# Substitutions in an antibody Fv against a rubrerythrin diiron-binding domain-containing protein

Target, from Chlamydiota: MITKKDALDYFNQILKLEEKMALIYHQTIKKISDSSIINKFKRMEQEEHEHADAVQNLKDLLEQYWKD

Starting Fv, numbered sequentially along each chain: VH: QVQLKQSGPGLVAPSQSLSITCTVSGFDLIMADVSWVRQPPGKGLEWLGVILSNENTDYNSALKSRLTISKDNSKSQVFLKMNSLQSEDTARYYCASRPKFQYDRLYWGQGTSVTVSA VL: DVLMTQSPLSLPVSLGDQASISCRSSQSLVNSNGFTYLEWYLQKPGQSPKLLIYKVSNRASGVPNRFSGSGSGTDFTLKISRVEAEDLGVYYCFQNSHFPYTFGGGTKLEIK

Modelled complex:
Amino acid sequence: MITKKDALDYFNQILKLEEKMALIYHQTIKKISDSSIINKFKRMEQEEHEHADAVQNLKDLLEQYWKD
Amino acid sequence: QVQLKQSGPGLVAPSQSLSITCTVSGFDLIMADVSWVRQPPGKGLEWLGVILSNENTDYNSALKSRLTISKDNSKSQVFLKMNSLQSEDTARYYCASRPKFQYDRLYWGQGTSVTVSA
Amino acid sequence: DVLMTQSPLSLPVSLGDQASISCRSSQSLVNSNGFTYLEWYLQKPGQSPKLLIYKVSNRASGVPNRFSGSGSGTDFTLKISRVEAEDLGVYYCFQNSHFPYTFGGGTKLEIK
Repeated sequence: MITKKDALDYFNQILKLEEKMALIYHQTIKKISDSSIINKFKRMEQEEHEHADAVQNLKDLLEQYWKD
Repeated sequence: QVQLKQSGPGLVAPSQSLSITCTVSGFDLIMADVSWVRQPPGKGLEWLGVILSNENTDYNSALKSRLTISKDNSKSQVFLKMNSLQSEDTARYYCASRPKFQYDRLYWGQGTSVTVSA
Repeated sequence: DVLMTQSPLSLPVSLGDQASISCRSSQSLVNSNGFTYLEWYLQKPGQSPKLLIYKVSNRASGVPNRFSGSGSGTDFTLKISRVEAEDLGVYYCFQNSHFPYTFGGGTKLEIK
């Protein structure tokens, strides 16, 4: 059975992955000269920030409402 | 060993500009918000503004026209610029940040004491 | 702008007492996403502020369980079940639900 600690650790791993992906998109944009492609990568980076906010909030809800 | 190290001048002439750099080590700024806060001598905390992880900014309403916050993720630096300083801007200026994966921890810079005098 | 009002301005205590600090906002701190972003900070003399409580009732890392936060909407309370010498200083409430973010005026916790 998954424990509260295991679940919270998985959410932390997701947050670290979101950070890595955002960094990759951020760095990749600097290597691209086509504005259309730059805009697509910027949108992908923005989605990582939005998802990270949602995951952080879900982690706090999970911590608060976990039934032992 | 997370650190927020602040650099910038301590004495500023009236009507000049203030620039403070907050250099972050121990986590990546890409997924962190950074706020600037000041405290005049003997007074309470005043929020100045924030740069969100996605680089959106917002500012204290009364100071908005004089403030700019920006960052460079690759250098792990956040910048505060404040124009047209007057004596009432004398304060200790702090940067503060929390990474999204450690939202239960807020890290503070050591503070920069800024005195505005003729 | 959201006005944050703390009471009392000064709270003298004896060590071991329970302490209670109030924070009231001029408008609801419930964000459009349904979360309430109300925080409590402690600043000891000569130090940077320290986060105690975030999202109303979550203790920050390393904060003892004698600290508890509660409240909803516009009324919030920080309680200290047994005051220790290390708890003395100035307490601030802070909202980051609505731009611009705002601090309360502070409450000084001091020895009688």

All structures and effects on binding are computational predictions, not measurements.

Design 1. Light-chain F35->L with Y37->N: probably a worse binder than the starting design, which remains the incumbent. In CDR-L1, F35 rests against target N57 and L61, and Y37 hydrogen-bonds to target N57. The variant cannot be placed reliably, so any loss of reach by the smaller side chains is an inference.

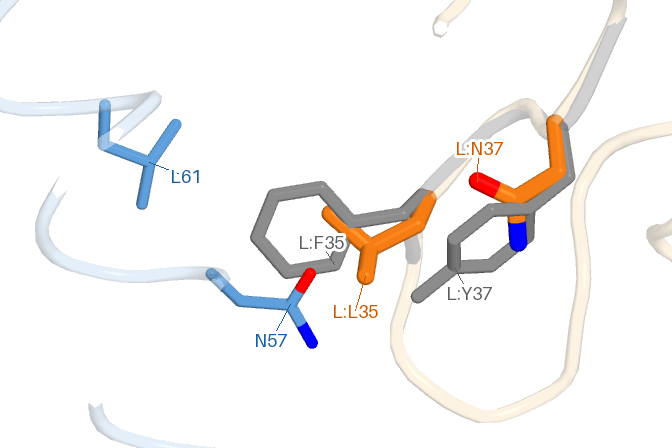
Light-chain F35->L and Y37->N overlaid on the incumbent's pose, with old side chains gray, new ones orange and target N57 and L61 blue. Only one of the repeated predictions is pictured each time, with dashes for its possible hydrogen bonds; the text counts only contacts that most of the models share.

Design 2. Heavy-chain S53->F with N54->S is a predicted downgrade to binding and is discarded. In the incumbent's CDR-H2, S53 hydrogen-bonds to target H49, while N54 bonds to target Q46 and touches H49. The new pose is uncertain, but phenylalanine cannot make serine's bond and may crowd this polar patch.

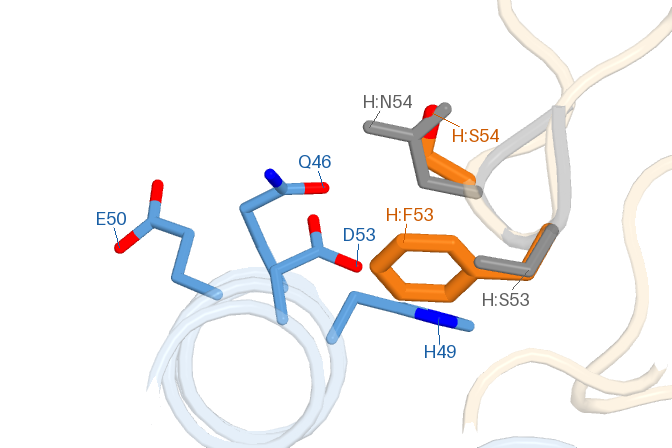
Heavy-chain S53->F and N54->S overlaid on the incumbent's pose near target Q46, H49, E50 and D53.

Design 3. With heavy-chain F101->T and D104->N, predicted affinity rises, and both are kept. In CDR-H3, F101 lies against target K16 and E19, whereas the smaller T101 meets L15 and E19. Neither D104 nor N104 makes a steady contact, though losing a negative charge may suit this acid-rich surface. Heavy-chain N73 also gains a hydrogen bond to target H26. Neither substitution can be credited alone.

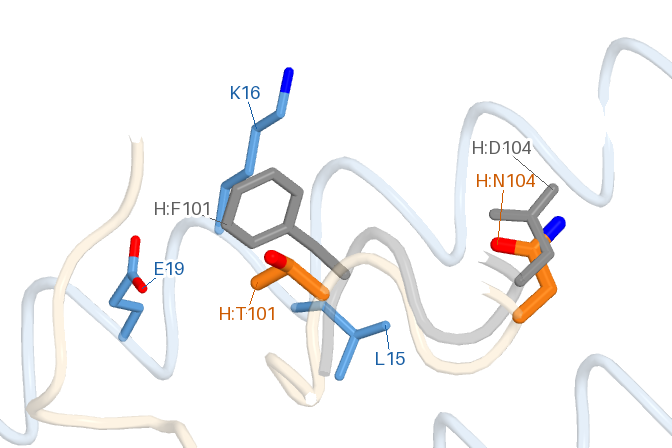
Heavy-chain F101->T and D104->N, with target L15, K16 and E19.

Design 4. The variant with heavy-chain D28->Y and light-chain S57->N is predicted to outperform the incumbent and replaces it. In CDR-H1, D28 puts a negative charge near target E19. Tyrosine removes that likely repulsion and lies against E19 and L23. In CDR-L2, S57 has no steady contact, while the longer asparagine hydrogen-bonds to target Q64. Either change could contribute.

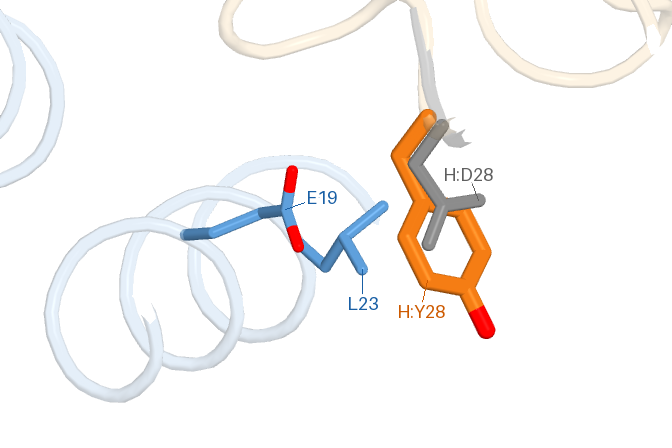
Heavy-chain D28->Y, with target E19 and L23.

Design 5. The binder with heavy-chain Y28->W and Y103->N plus light-chain F35->T and Y54->D should bind far less avidly than the incumbent and is dropped. Heavy-chain Y28 covers target E19 and L23, and Y103 meets target Q56. Light-chain F35 covers target N57 and L61, and framework Y54 hydrogen-bonds to target D60. No dependable pose emerges. Lost aromatic surface and a new acid near D60 are plausible causes.

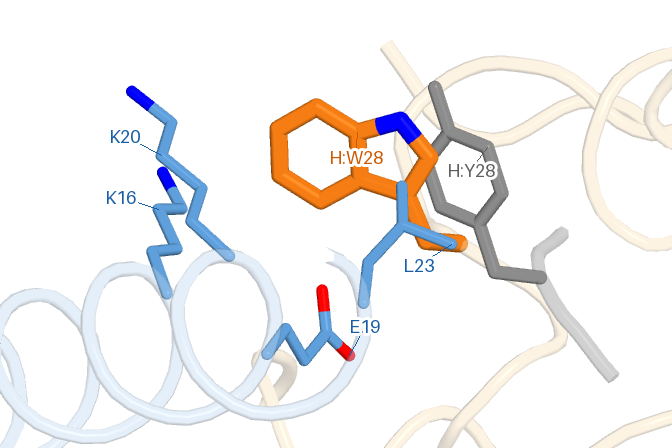
Heavy-chain Y28->W, with target K16, E19, K20 and L23.

Design 6. Heavy-chain M31->F and V34->D with light-chain F35->L and T36->S: probably a better binder, and the new incumbent. In CDR-H1, F31 keeps methionine's contacts with target E18, E19, E48, H49 and A52 and adds A22, suggesting that a ring fills the site well. Heavy-chain 34 and light-chain 36 make no steady contact before or after.

The pose shifts, and light-chain L35 meets target D60, L61, Q64 and Y65. Hydrogen bonds form from light-chain N33 to target N57, light-chain Y37 to target D60, and the heavy-chain K100 backbone to target K59, while those of heavy-chain S53 and N54 disappear. Leucine's presence here points to Y37->N as the liability in design 1, although the backgrounds differ.

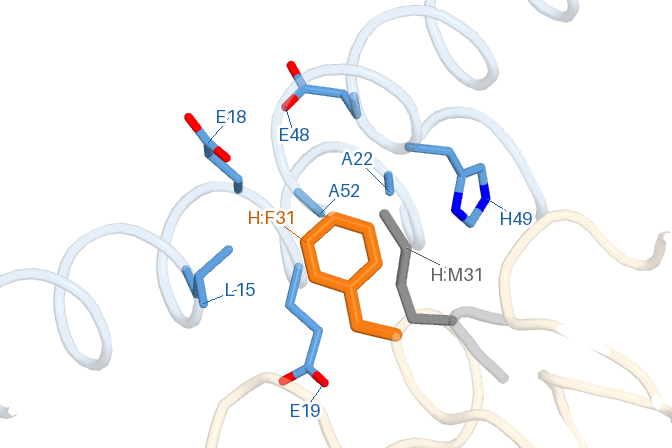
Heavy-chain M31->F, with target L15, E18, E19, A22, E48, H49 and A52.

Design 7. Heavy-chain T101->S with Y103->G is predicted to be neutral for binding, so the incumbent stays. Like threonine, S101 touches target L15 and K16, and it hydrogen-bonds to E19. Glycine gives up tyrosine's contact with target L8 and bond to E63, only grazing N12 and K59. New CDR-H1 contacts with target L15, E19 and K20 may offset that loss.

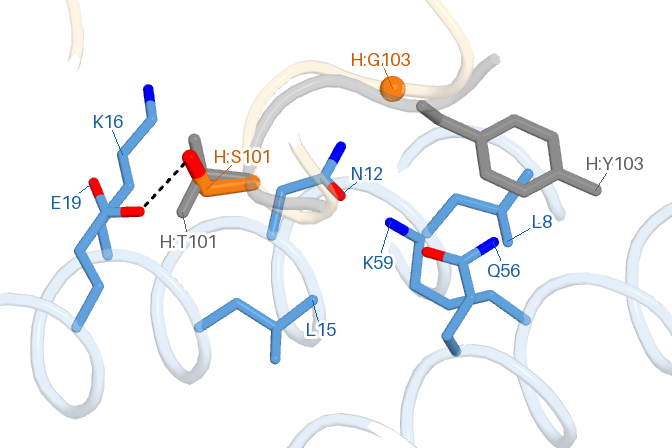
Heavy-chain T101->S and Y103->G, with target L8, N12, L15, K16, E19 and K59.

Design 8. With heavy-chain Y28->S and light-chain Y37->K, predicted affinity falls sharply, and neither is kept. Serine hardly reaches target E19 and L23, which tyrosine covers. Lysine, despite its complementary charge, only brushes target D60, to which Y37 hydrogen-bonds. Light-chain L35 also loses target Y65. The rings appear to supply a fit that these replacements lack.

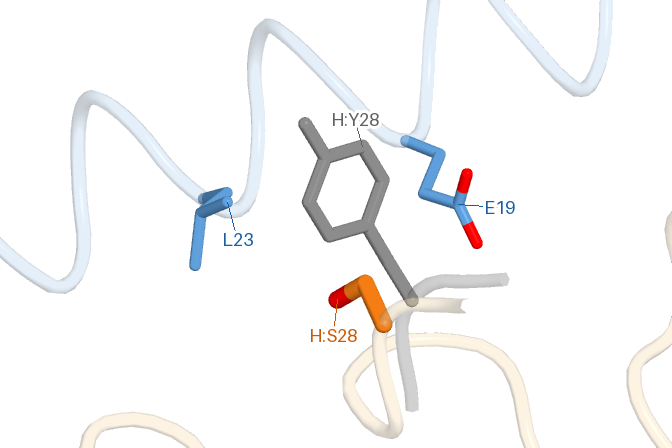
Heavy-chain Y28->S, with target E19 and L23.

Design 9. The variant with heavy-chain S53->T and light-chain Y54->F is predicted to perform worse than the incumbent and is set aside. Serine and threonine alike just skim target H49 and D53. Phenylalanine lacks the hydroxyl that bonds Y54 to target E63, and little contact remains. That loss is the likelier cause, even though heavy-chain R105 gains a salt bridge to E63.

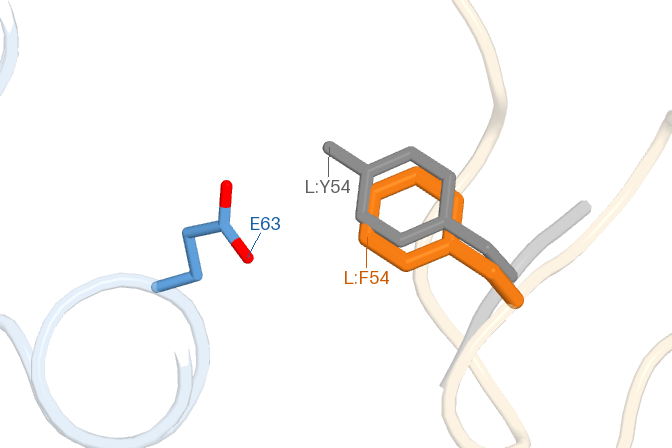
Light-chain Y54->F, with target E63.

Design 10. The binder with heavy-chain N54->H and T101->E should bind less avidly than the incumbent, which stands. Histidine touches target H49 as asparagine does. E101 keeps target K16 and gains a backbone hydrogen bond to N12, but loses L15 and brings its charge close to E19. Repulsion there may outweigh the gain.

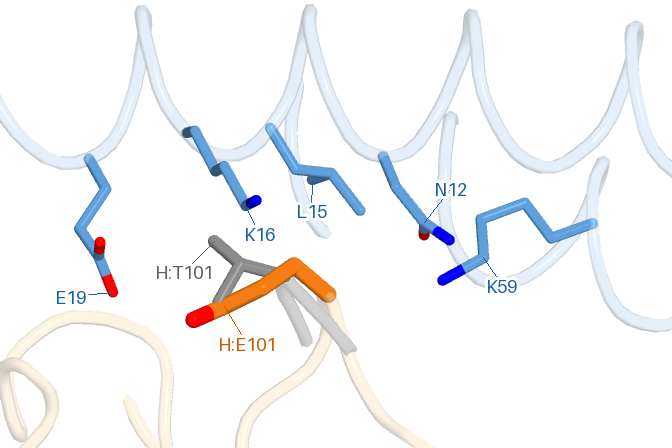
Heavy-chain T101->E, with target N12, L15, K16 and E19.

Design 11. Heavy-chain S53->T with light-chain N33->D: probably a much worse binder, and not retained. Heavy-chain S53 has only marginal contact with target H49 and D53, whereas light-chain N33 hydrogen-bonds to target N57. The variant has no trustworthy pose. Aspartate removes a hydrogen-bond donor and adds charge near an acidic helix, which may explain a larger drop than in design 9, where S53->T also appears.

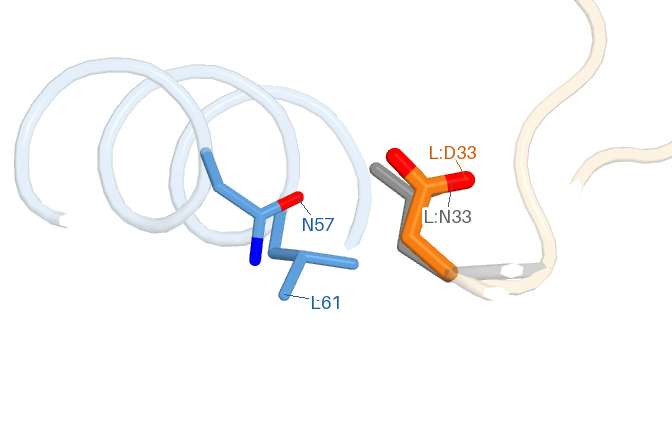
Light-chain N33->D overlaid on the incumbent's pose near target N57 and L61.

Design 12. Heavy-chain I30->F, K100->T and N104->T with light-chain Y54->L amount to a large predicted downgrade and are discarded. In the incumbent, heavy-chain I30 sits against target A22, L23 and H26, K100 forms a salt bridge with target D53, and N104 has no steady partner. Light-chain Y54 bonds to target E63. Threonine cannot supply that bridge, nor leucine that bond, but the pose is unresolved and the cause remains open.

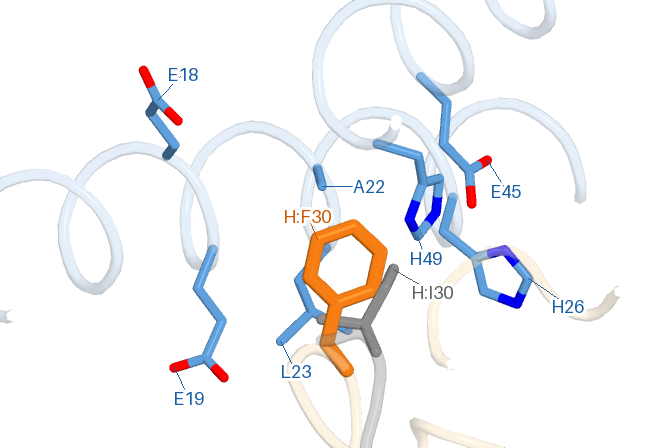
Heavy-chain I30->F overlaid on the incumbent's pose near target A22, L23 and H26.

Design 13. With heavy-chain T101->H and light-chain G34->Y, predicted affinity falls steeply, and the incumbent holds. H101 hydrogen-bonds to target E19 and touches N12 and K16, but leaves L15. Light-chain Y34 makes a backbone hydrogen bond to target Y65, which glycine only grazes. However, light-chain K55 loses its bond to the target D60 backbone, and light-chain N57 and N58 lose theirs to target Q64. The added bulk may displace CDR-L2 from the target.

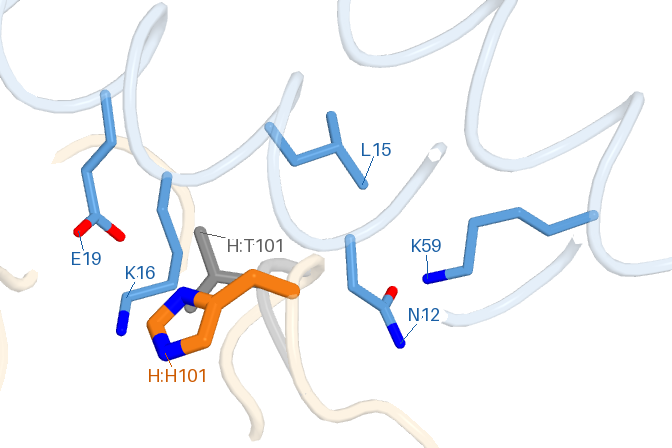
Heavy-chain T101->H, with target N12, L15, K16 and E19.

Design 14. The variant with heavy-chain S53->A and R105->V is predicted to perform better than the incumbent and succeeds it. Alanine, like serine, scarcely meets target H49, and neither R105 nor V105 has a steady contact. These positions do not explain the gain directly. It may come from heavy-chain F31 reaching target L15 and heavy-chain N104 hydrogen-bonding to target E63.

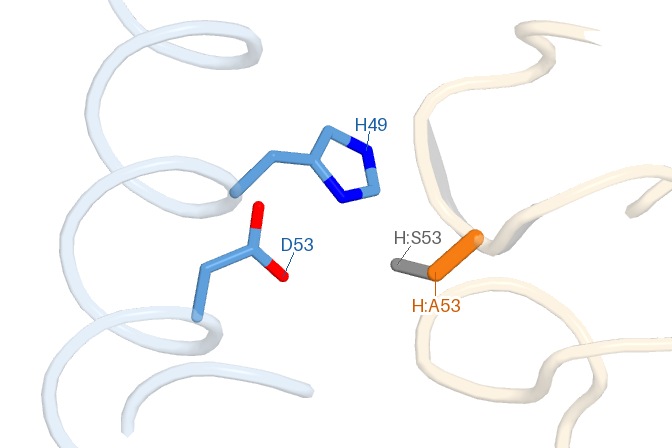
Heavy-chain S53->A, with target H49 and D53.

Design 15. The binder with heavy-chain I30->T and light-chain Y37->T should bind much less avidly than the incumbent and is dropped. T30 trades isoleucine's contacts with target A22, L23 and H26 for contact and a backbone hydrogen bond with E19. T37 has no steady partner, forfeiting tyrosine's bond to target D60. Both side chains are probably too small for their sites.

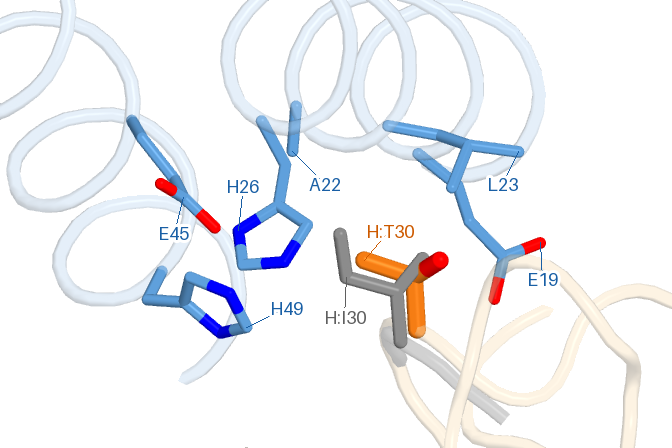
Heavy-chain I30->T, with target E19, A22, L23 and H26.

Design 14 is the best overall, with a confidently modelled interface and far better predicted binding than the start. It carries heavy-chain D28->Y, M31->F, V34->D, S53->A, F101->T, D104->N and R105->V, and light-chain F35->L, T36->S and S57->N.

Final sequence: VH: QVQLKQSGPGLVAPSQSLSITCTVSGFYLIFADDSWVRQPPGKGLEWLGVILANENTDYNSALKSRLTISKDNSKSQVFLKMNSLQSEDTARYYCASRPKTQYNVLYWGQGTSVTVSA VL: DVLMTQSPLSLPVSLGDQASISCRSSQSLVNSNGLSYLEWYLQKPGQSPKLLIYKVNNRASGVPNRFSGSGSGTDFTLKISRVEAEDLGVYYCFQNSHFPYTFGGGTKLEIK

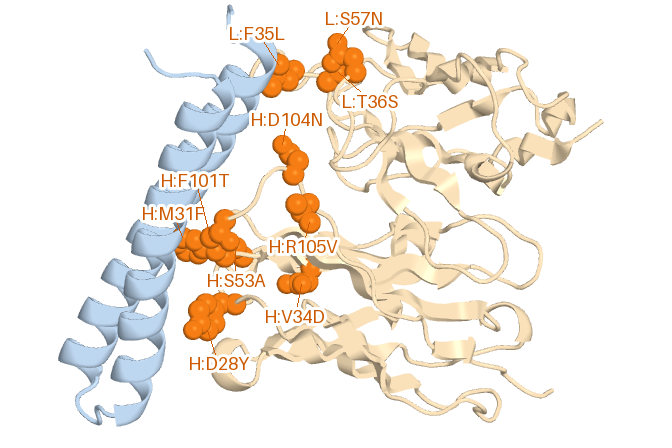
The final complex, with the target pale blue, the binder pale orange and side chains that differ from the start as orange spheres.

The predictions favor aromatic and aliphatic heavy-chain side chains against the target helices: Y28 at target E19 and L23, I30 at A22, L23 and H26, and F31 between L15, A22, H49 and A52. They also favor small residues at heavy-chain 53 and 101, and heavy-chain K100 opposite target D53. Heavy-chain Y103 appears more dispensable.

On the light chain, they favor L35 against target L61 and Y65, and hydrogen-bond donors around it: N33 for target N57, Y37 for D60, Y54 for E63, K55 for both acids, and asparagines 57 and 58 for Q64. Although no substitution is tested alone, the predictions argue against acids near target E19, N57 or D60, added bulk at heavy-chain 53 and 101 or light-chain 34, and replacing light-chain Y37 or Y54.